Side-chain replacements in a minibinder against an archaeal HAD family hydrolase

The target was a HAD family hydrolase from a Candidatus Bathyarchaeota archaeon, and the sequence used may represent one domain of it. Its binding site combined hydrophobic side chains on helices and a strand with charged and polar residues, many in loops.

Target sequence: MSRLSGIKAVLFDLFDTLLLIKDSNISENCLKNIHRFLVSNGVNVSYEDFMRAYSDVRKSLYDRISKRLEEPHFKIRITDTLRRLGYNCNIEAPIVKGATEAYSEEFARHVYSDEEAHHTLRRLRERGYKIGVISNFAIPECAHKLISDYGLKDLLDVTVISAEVNRRKPSPEIYNFALGLLGINAEEAVFVGDTPDIDIRGAKAVGMKTILILRREMEISAEDKPDFVIKRLSDLLNLLCG

Starting binder, 73 residues: SVTENILKQARSILKNIKKNSKSIEDLKLKIKMVLPAFERFIEKFIESKEDSKEILKKIKEEAKKVVEEFKKK

Here is the predicted structure of the unmutated complex.
Amino acid sequence: MSRLSGIKAVLFDLFDTLLLIKDSNISENCLKNIHRFLVSNGVNVSYEDFMRAYSDVRKSLYDRISKRLEEPHFKIRITDTLRRLGYNCNIEAPIVKGATEAYSEEFARHVYSDEEAHHTLRRLRERGYKIGVISNFAIPECAHKLISDYGLKDLLDVTVISAEVNRRKPSPEIYNFALGLLGINAEEAVFVGDTPDIDIRGAKAVGMKTILILRREMEISAEDKPDFVIKRLSDLLNLLCG
Amino acid sequence: SVTENILKQARSILKNIKKNSKSIEDLKLKIKMVLPAFERFIEKFIESKEDSKEILKKIKEEAKKVVEEFKKK
């Protein structure tokens, strides 16, 4: 018998849970790729001027993100960055789309699937669980493409990316939105994530069961204590399929 | 129902957009960015095409209401 009785759905964080990030200055590399794209398309600015404008825009967004738990689409910040550089464009401009794609292409080069992700999700589905993803990410198109490219798309009943709904974890709204799409009560779901003060805190606050996957050694505060801790994705099968 | 839960949560998201927006331009941009996703979610999770149209209509009506209420601030 599983140790999590009454569970009908398993919802996952995406990055550092199902898909792993090789940390080699990914943000800097992505921004360099945007700049290269911009220069190649007639936006003649130095990297230093681009980064100054980008940093200023990012600072103006942090209060919205940190205080109000919004997730503006990446196109908003890149549009504002171009306008600070003197390029009058709107969010639908080809240059904005191309810059967003340049970021996404470089980001994807640093992402790979956890070896156990496909097998674990397949086994959970075979046992009748609904499977979902809730991810804090500014470029939904990039996240969906990565899910598809790594063969996870057909294993997921719902995928909610924070920029699609302008709400990020640990805000209750993004959890309740995913649960509502699945037709599942929070008490019938478990959230699996790697970040205690976002994934665990948010899921606990809406009444979900919680599982922390240890991706690095860490101390877990009492207020963010998960119901279970695992070290690898296949450990879920012992808890849910046992 | 799943239908009413989707509508409730979409309305909550739109109300938070109204609360957190700095200008009418900011508000309209945020709504423009989330409406396509709501449409995709409704199309995927609501099997009845008639129900899908009605839910999307209500969400678009809520978005217009949020814009008008913001203008009164």

Nothing was measured in the laboratory: all structures and effects on binding were computed predictions.

The binder initially met the target with two helices. On helix 1, Q9 and I13 lay against the target's F177. On helix 2, M33 touched the target's H73 and I91, F38 and F41 also reached its F177, and R40 formed a salt bridge with its E164. Each variant was made from, and compared with, the best design so far, called the incumbent. Replacements always refer to binder residues.

1. The M33Q variant looked like a far worse binder than the incumbent in the prediction. On helix 2, methionine had rested against the target's H73 and I91. Glutamine kept H73, reached the target's P72 and N166, and hydrogen-bonded to the backbone of its E71 and A163. However, it left I91, and the binder's L29 lost the target's I76 and I91. The new polar bonds apparently could not repay the lost hydrophobic packing.

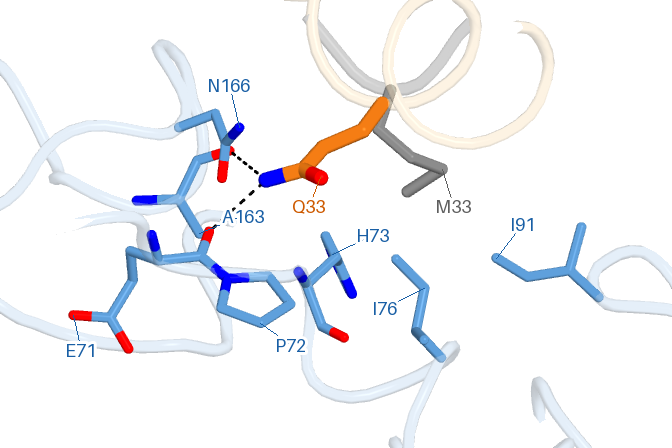
M33Q is shown with the old side chain in gray, the new in orange, and target residues, including E71, H73, I91 and A163, in blue. The close-ups each come from a single predicted structure, whose polar contacts are dashed; only those that persist from model to model count as bonds in the text.

2. Variant I17F brought a predicted gain in affinity and became the incumbent. Isoleucine, on helix 1, had only grazed the target's N166, whereas phenylalanine settled against its V165. The larger ring probably covered hydrophobic surface that isoleucine could not reach. Elsewhere, the binder's K44 gained a hydrogen bond to the backbone of target L156, while some contacts disappeared, including the salt bridge from binder K30 to target E70.

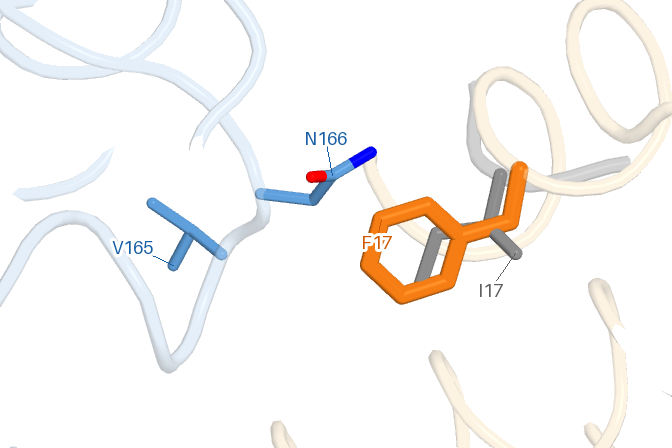
I17F is shown beside target V165 and N166, with the old binder laid onto the new pose.

3. With V34F present, the binder's hold on the target was predicted to loosen greatly. This helix 2 position exchanged contact with the target's E164 for contact with its F177. An aromatic pair can be favorable, but other binder side chains already converged on F177, so another ring may have crowded them.

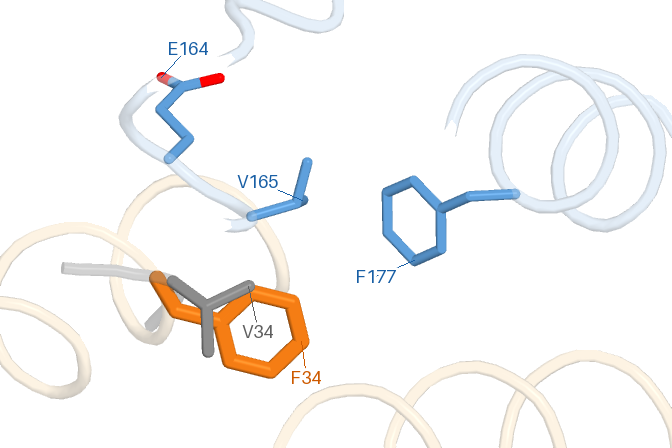
V34F is shown with target E164, V165 and F177.

4. The modelled grip of N5E+F17Y+F41K+F45G weakened sharply, and the binder could not be placed reliably. On helix 1, N5 and F17 had touched the target's L181 and V165, respectively. On helix 2, F41 had covered target V158 and L181, and F45 had met target D157. Putting a charge on hydrophobic surface and glycine in a helix were plausible costs, but no single replacement could be blamed.

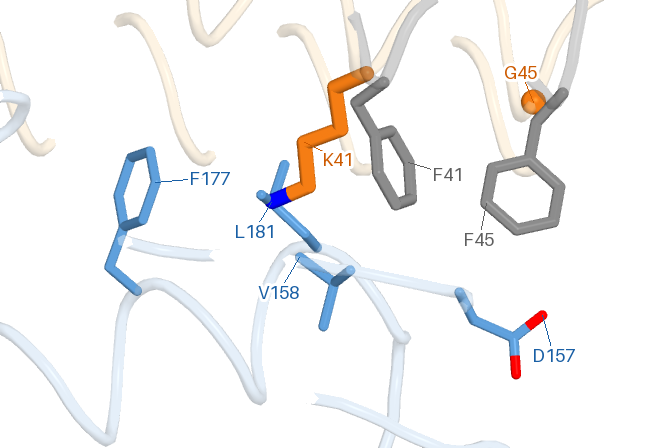
F41K and F45G are shown near target D157, V158, F177 and L181, with the variant laid onto the earlier design's pose.

5. As far as predicted binding went, M33Q, now in the binder carrying F17, was strongly detrimental. Methionine had lain against the target's H73, and with glutamine no dependable arrangement of the complex emerged. Losses in both backgrounds suggested that this spot suited a flexible nonpolar side chain better than an amide of similar length.

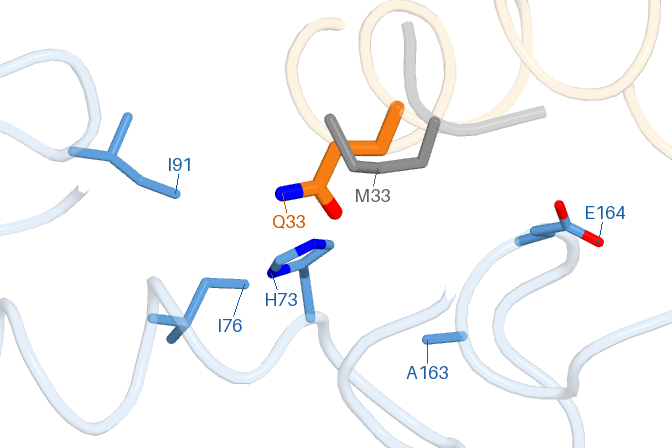
M33Q is shown with target H73, I76, I91, A163 and E164.

6. When introduced into the binder, N20D improved predicted binding, and it was carried forward with I17F. The helix 1 asparagine had merely brushed the target's R68 and R167. Aspartate formed salt bridges with both and a hydrogen bond to target N166. Adding negative charge with little change in shape seemed to suit these arginines enough to outweigh the nearness of the target's acidic E70.

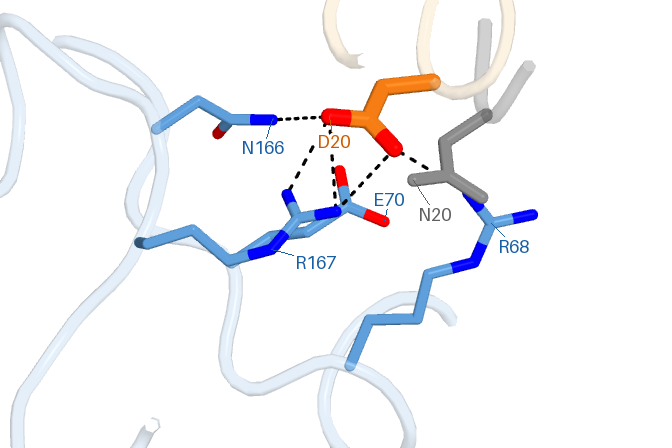
N20D is shown with target R68, E70, N166 and R167.

7. The F38K variant was predicted to be a much poorer binder than the incumbent. The helix 2 ring had pressed against the target's F177 and L181, whereas lysine hydrogen-bonded to the backbone of its E164. The binder shifted, and its Q9 and I13 lost contacts too. Replacing a ring with a charge probably disrupted a hydrophobic cluster that positioned both helices.

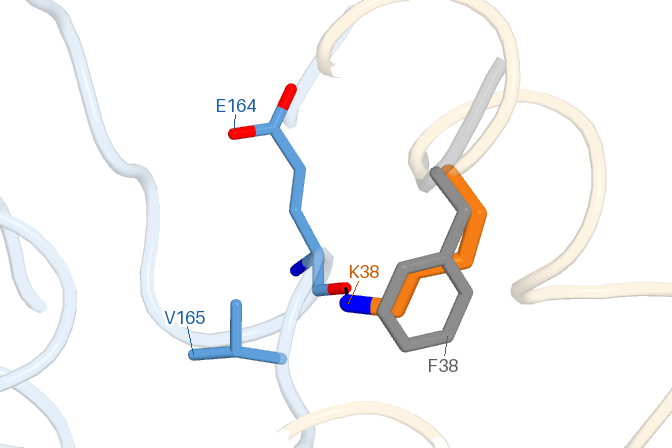
F38K is shown near target E164 and V165, with the old binder laid onto the new pose.

8. Variant N5A gave a predicted loss of affinity. Near the start of helix 1, asparagine had skimmed the target from G180 to G183, while alanine retained only a faint touch on G180. Farther away, the binder's F17 lost target N166. Such marginal contacts did not clearly explain the result.

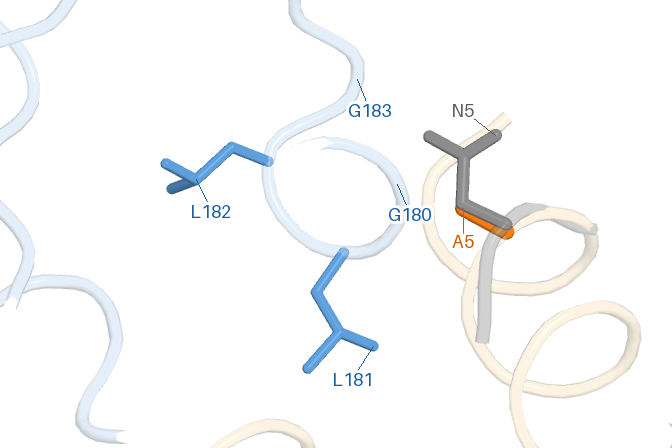
N5A is shown with target G180, L181, L182 and G183.

9. With I13Y in place, the binder's hold was expected to slacken considerably. Tyrosine preserved this helix 1 position's packing against the target's V165 and F177 and added a hydrogen bond to the backbone of its E173. The contacts alone did not account for the loss, although the hydroxyl may have been costly to fit or to remove from water.

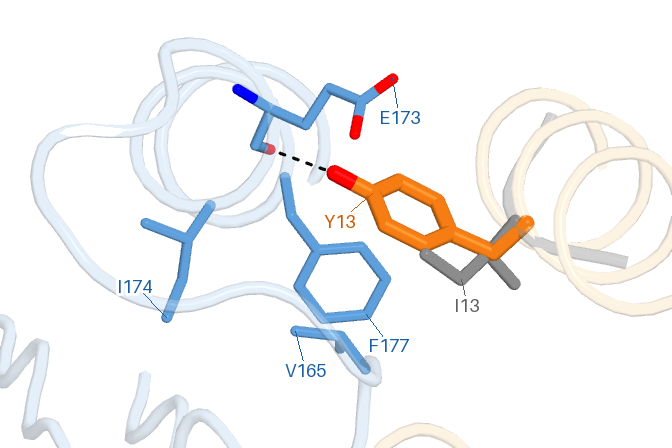
I13Y is shown with target V165, E173, I174 and F177.

10. The computed grip of the R40G variant loosened. On helix 2, arginine had lain against the target's H144, hydrogen-bonded to it, and formed a salt bridge with target E164. Glycine made no lasting contact. Losing those interactions was the likely cost, perhaps compounded by glycine's tendency to destabilize helices.

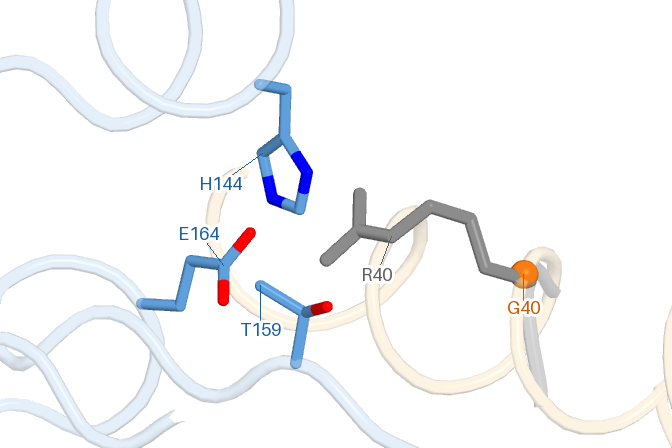
R40G is shown with target H144, T159 and E164.

11. For binding the target, F17A+D26W+M33R+V34Q was predicted to be severely detrimental, and the complex had no trustworthy geometry. The binder's F17, M33 and V34 had contacted target V165, H73 and E164, respectively, while D26 on helix 2 had scarcely reached target I76. Shrinking the ring and making nonpolar positions polar may have eroded the packing, but the individual effects could not be separated.

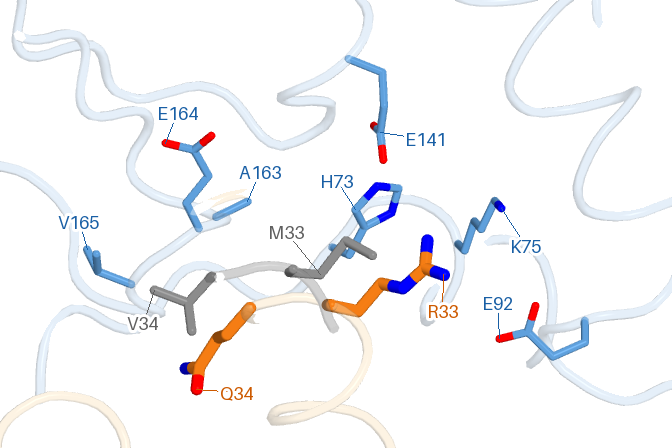
M33R and V34Q are shown among target residues including H73, E141, E164 and V165.

12. Introduced together, K19L+K30N+F38M+F41Q greatly impaired predicted binding. On helix 1, L19 made a backbone hydrogen bond with target R68. On helix 2, N30 lost target N166, and M38 kept target F177 but not L181. The binder's Q41 retained L181 but traded target V158 and L182 for a hydrogen bond to the backbone of target T159. The binder also shifted, its F17 leaving target V165. Losing both rings plausibly mattered, though neither change was isolated.

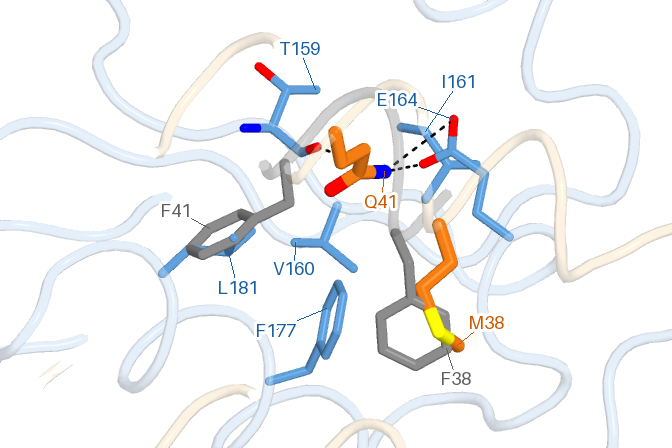
F41Q and F38M are shown near target T159, V160, F177 and L181, with the old binder laid onto the new pose.

13. The F38T variant looked far weaker than the incumbent in the modelling. Threonine kept no stable target contact where phenylalanine had reached the target's F177 and L181, and the binder's V34 lost target E164. Together with F38K, this suggested that position 38 needed hydrophobic bulk, since a small uncharged residue also fared badly.

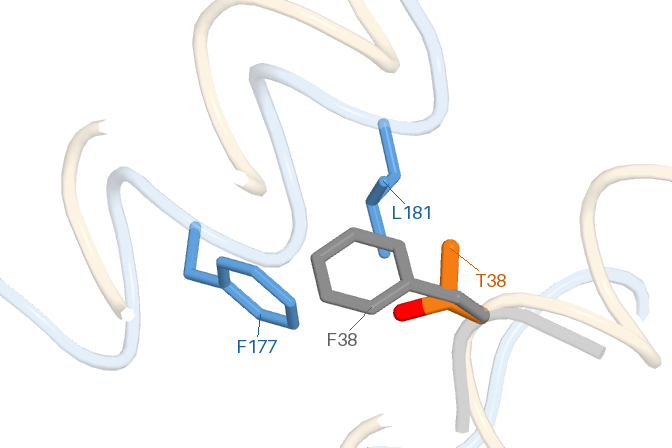
F38T is shown with target F177 and L181.

14. Variant K30T produced a large loss in predicted affinity. Like lysine, threonine on helix 2 touched the target's N166. Although some contacts appeared elsewhere, the binder's I13 lost target V165, and its D20 lost the hydrogen bond to N166. Threonine branches close to the backbone and is a poor helix former, so it may have disturbed how the helices sat.

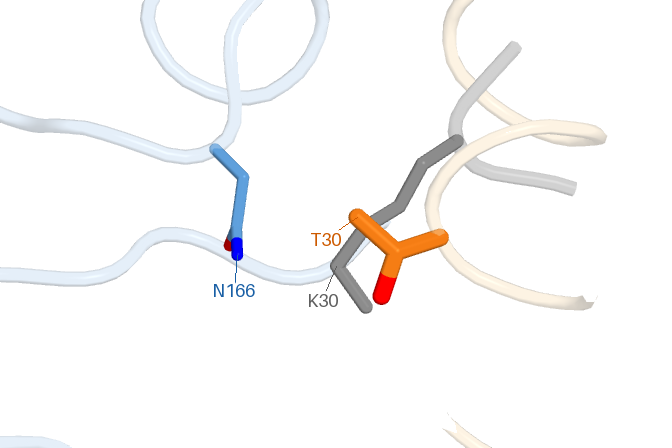
K30T is shown beside target N166.

15. With K22E present, the binder's hold was predicted to weaken. The lysine, in the loop between the helices, had made only glancing contact with the target's R64, and glutamate formed a salt bridge with it. That apparently favorable change left the loss unexplained, though exposed salt bridges often contribute little because water competes for both charges.

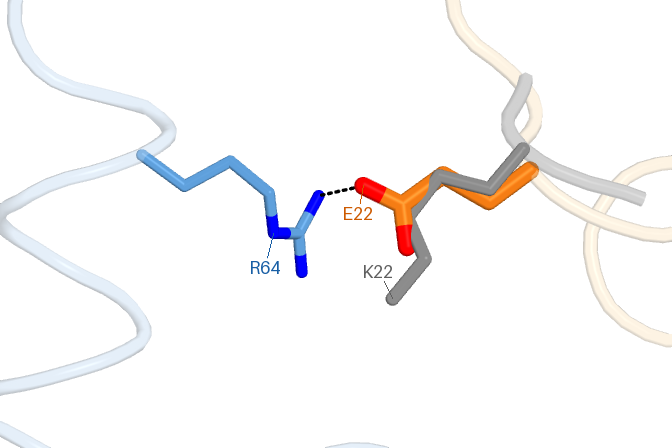
K22E is shown beside target R64.

16. The modelled grip of the K30M variant neither tightened nor loosened appreciably, so the incumbent stayed. Methionine preserved the contact with the target's N166. Read beside K30T, this implied that a long, unbranched side chain mattered more at position 30 than a positive charge.

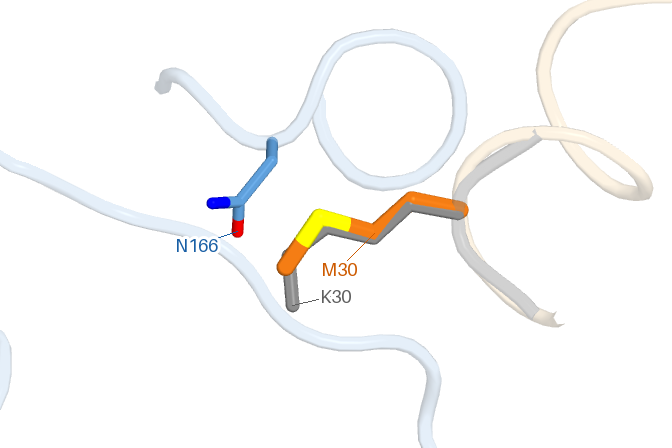
K30M is shown beside target N166.

17. In terms of predicted binding, M33E+F38L+R40Q+F41Y was highly detrimental. Among these helix 2 residues, E33 kept target H73 but approached the like charge of target E141, L38 kept target F177 but lost L181, and Q40 gave up target H144 and E164. The binder's Y41 still covered target V158 and L181 and hydrogen-bonded to the backbone of target T159. Several costs probably accumulated, with no way to apportion them.

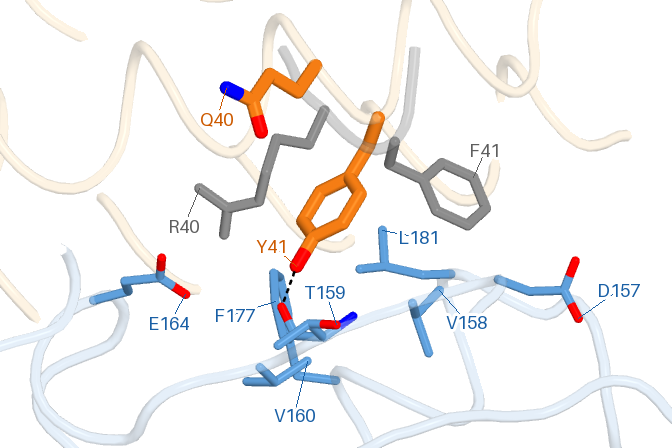
F41Y and R40Q are shown among target residues including V158, T159, E164 and L181.

18. When introduced into the incumbent, I13F+N16L+K32E+A37L improved predicted binding, and all were kept. On helix 1, F13 retained target V165 and F177 and added E173, while L16 turned a light touch on target R167 into packing. On helix 2, L37 reached the target's V160, E164 and F177, where alanine had hardly met E164. The binder's E32 gave up a salt bridge with target E92 and faced it as a like charge, but escaped lysine's repulsion from target K75. Broader nonpolar packing probably helped, though no replacement earned individual credit. The contrast with I13Y hinted that the hydroxyl, more than the ring, had been the difficulty.

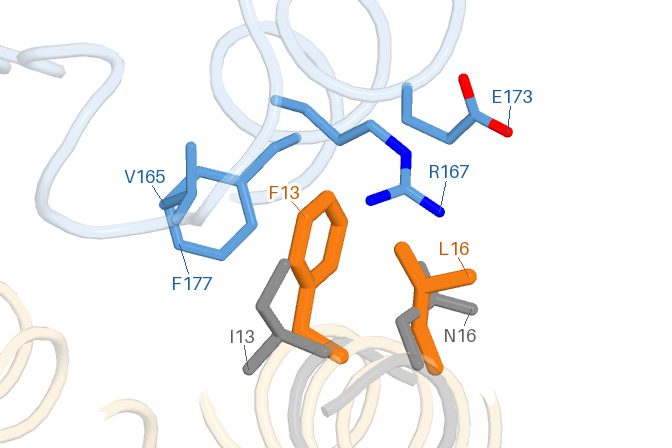
I13F and N16L are shown with target V165, R167, E173 and F177.

The best design overall was variant 18, which carried I13F+N16L+I17F+N20D+K32E+A37L. It was predicted to bind far better than the starting binder, and its interface was modelled with confidence.

Final sequence: SVTENILKQARSFLKLFKKDSKSIEDLKLKIEMVLPLFERFIEKFIESKEDSKEILKKIKEEAKKVVEEFKKK

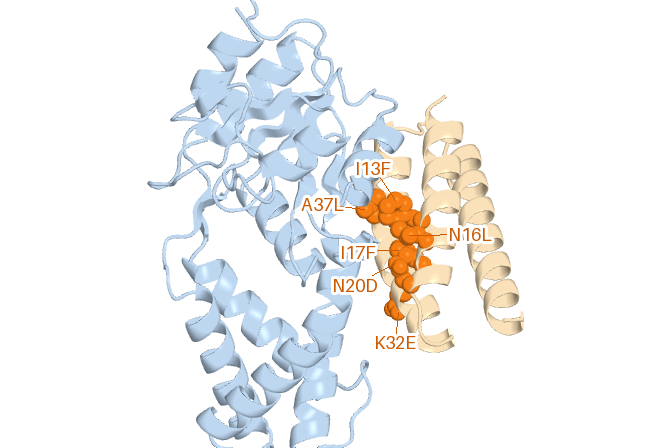
The whole final complex is shown with the target in pale blue, the binder in pale orange, and side chains that differ from the start as orange spheres.

For this target, the predictions favored broad hydrophobic coverage of its V158, V160, V165, F177 and L181, supplied by the binder's F13, F17, L37, F38 and F41. Single replacements supported phenylalanine at positions 17 and 38. The evidence for F13, L37 and F41, as for L16 nearby, came only from combined changes.

Around that patch, the predictions favored aspartate at binder position 20, facing target R68 and R167, and arginine at position 40, facing target H144 and E164. They also preferred methionine at binder position 33, a compact valine at 34, a long unbranched side chain at 30, asparagine over alanine at 5, and lysine over glutamate at 22.

The binder changes they argued against were polar residues at 33 or 38, tyrosine at 13, a bulky ring at 34, threonine at 30 and glycine at 40. A new hydrogen bond or salt bridge did not by itself ensure a predicted gain, least of all when it displaced hydrophobic packing.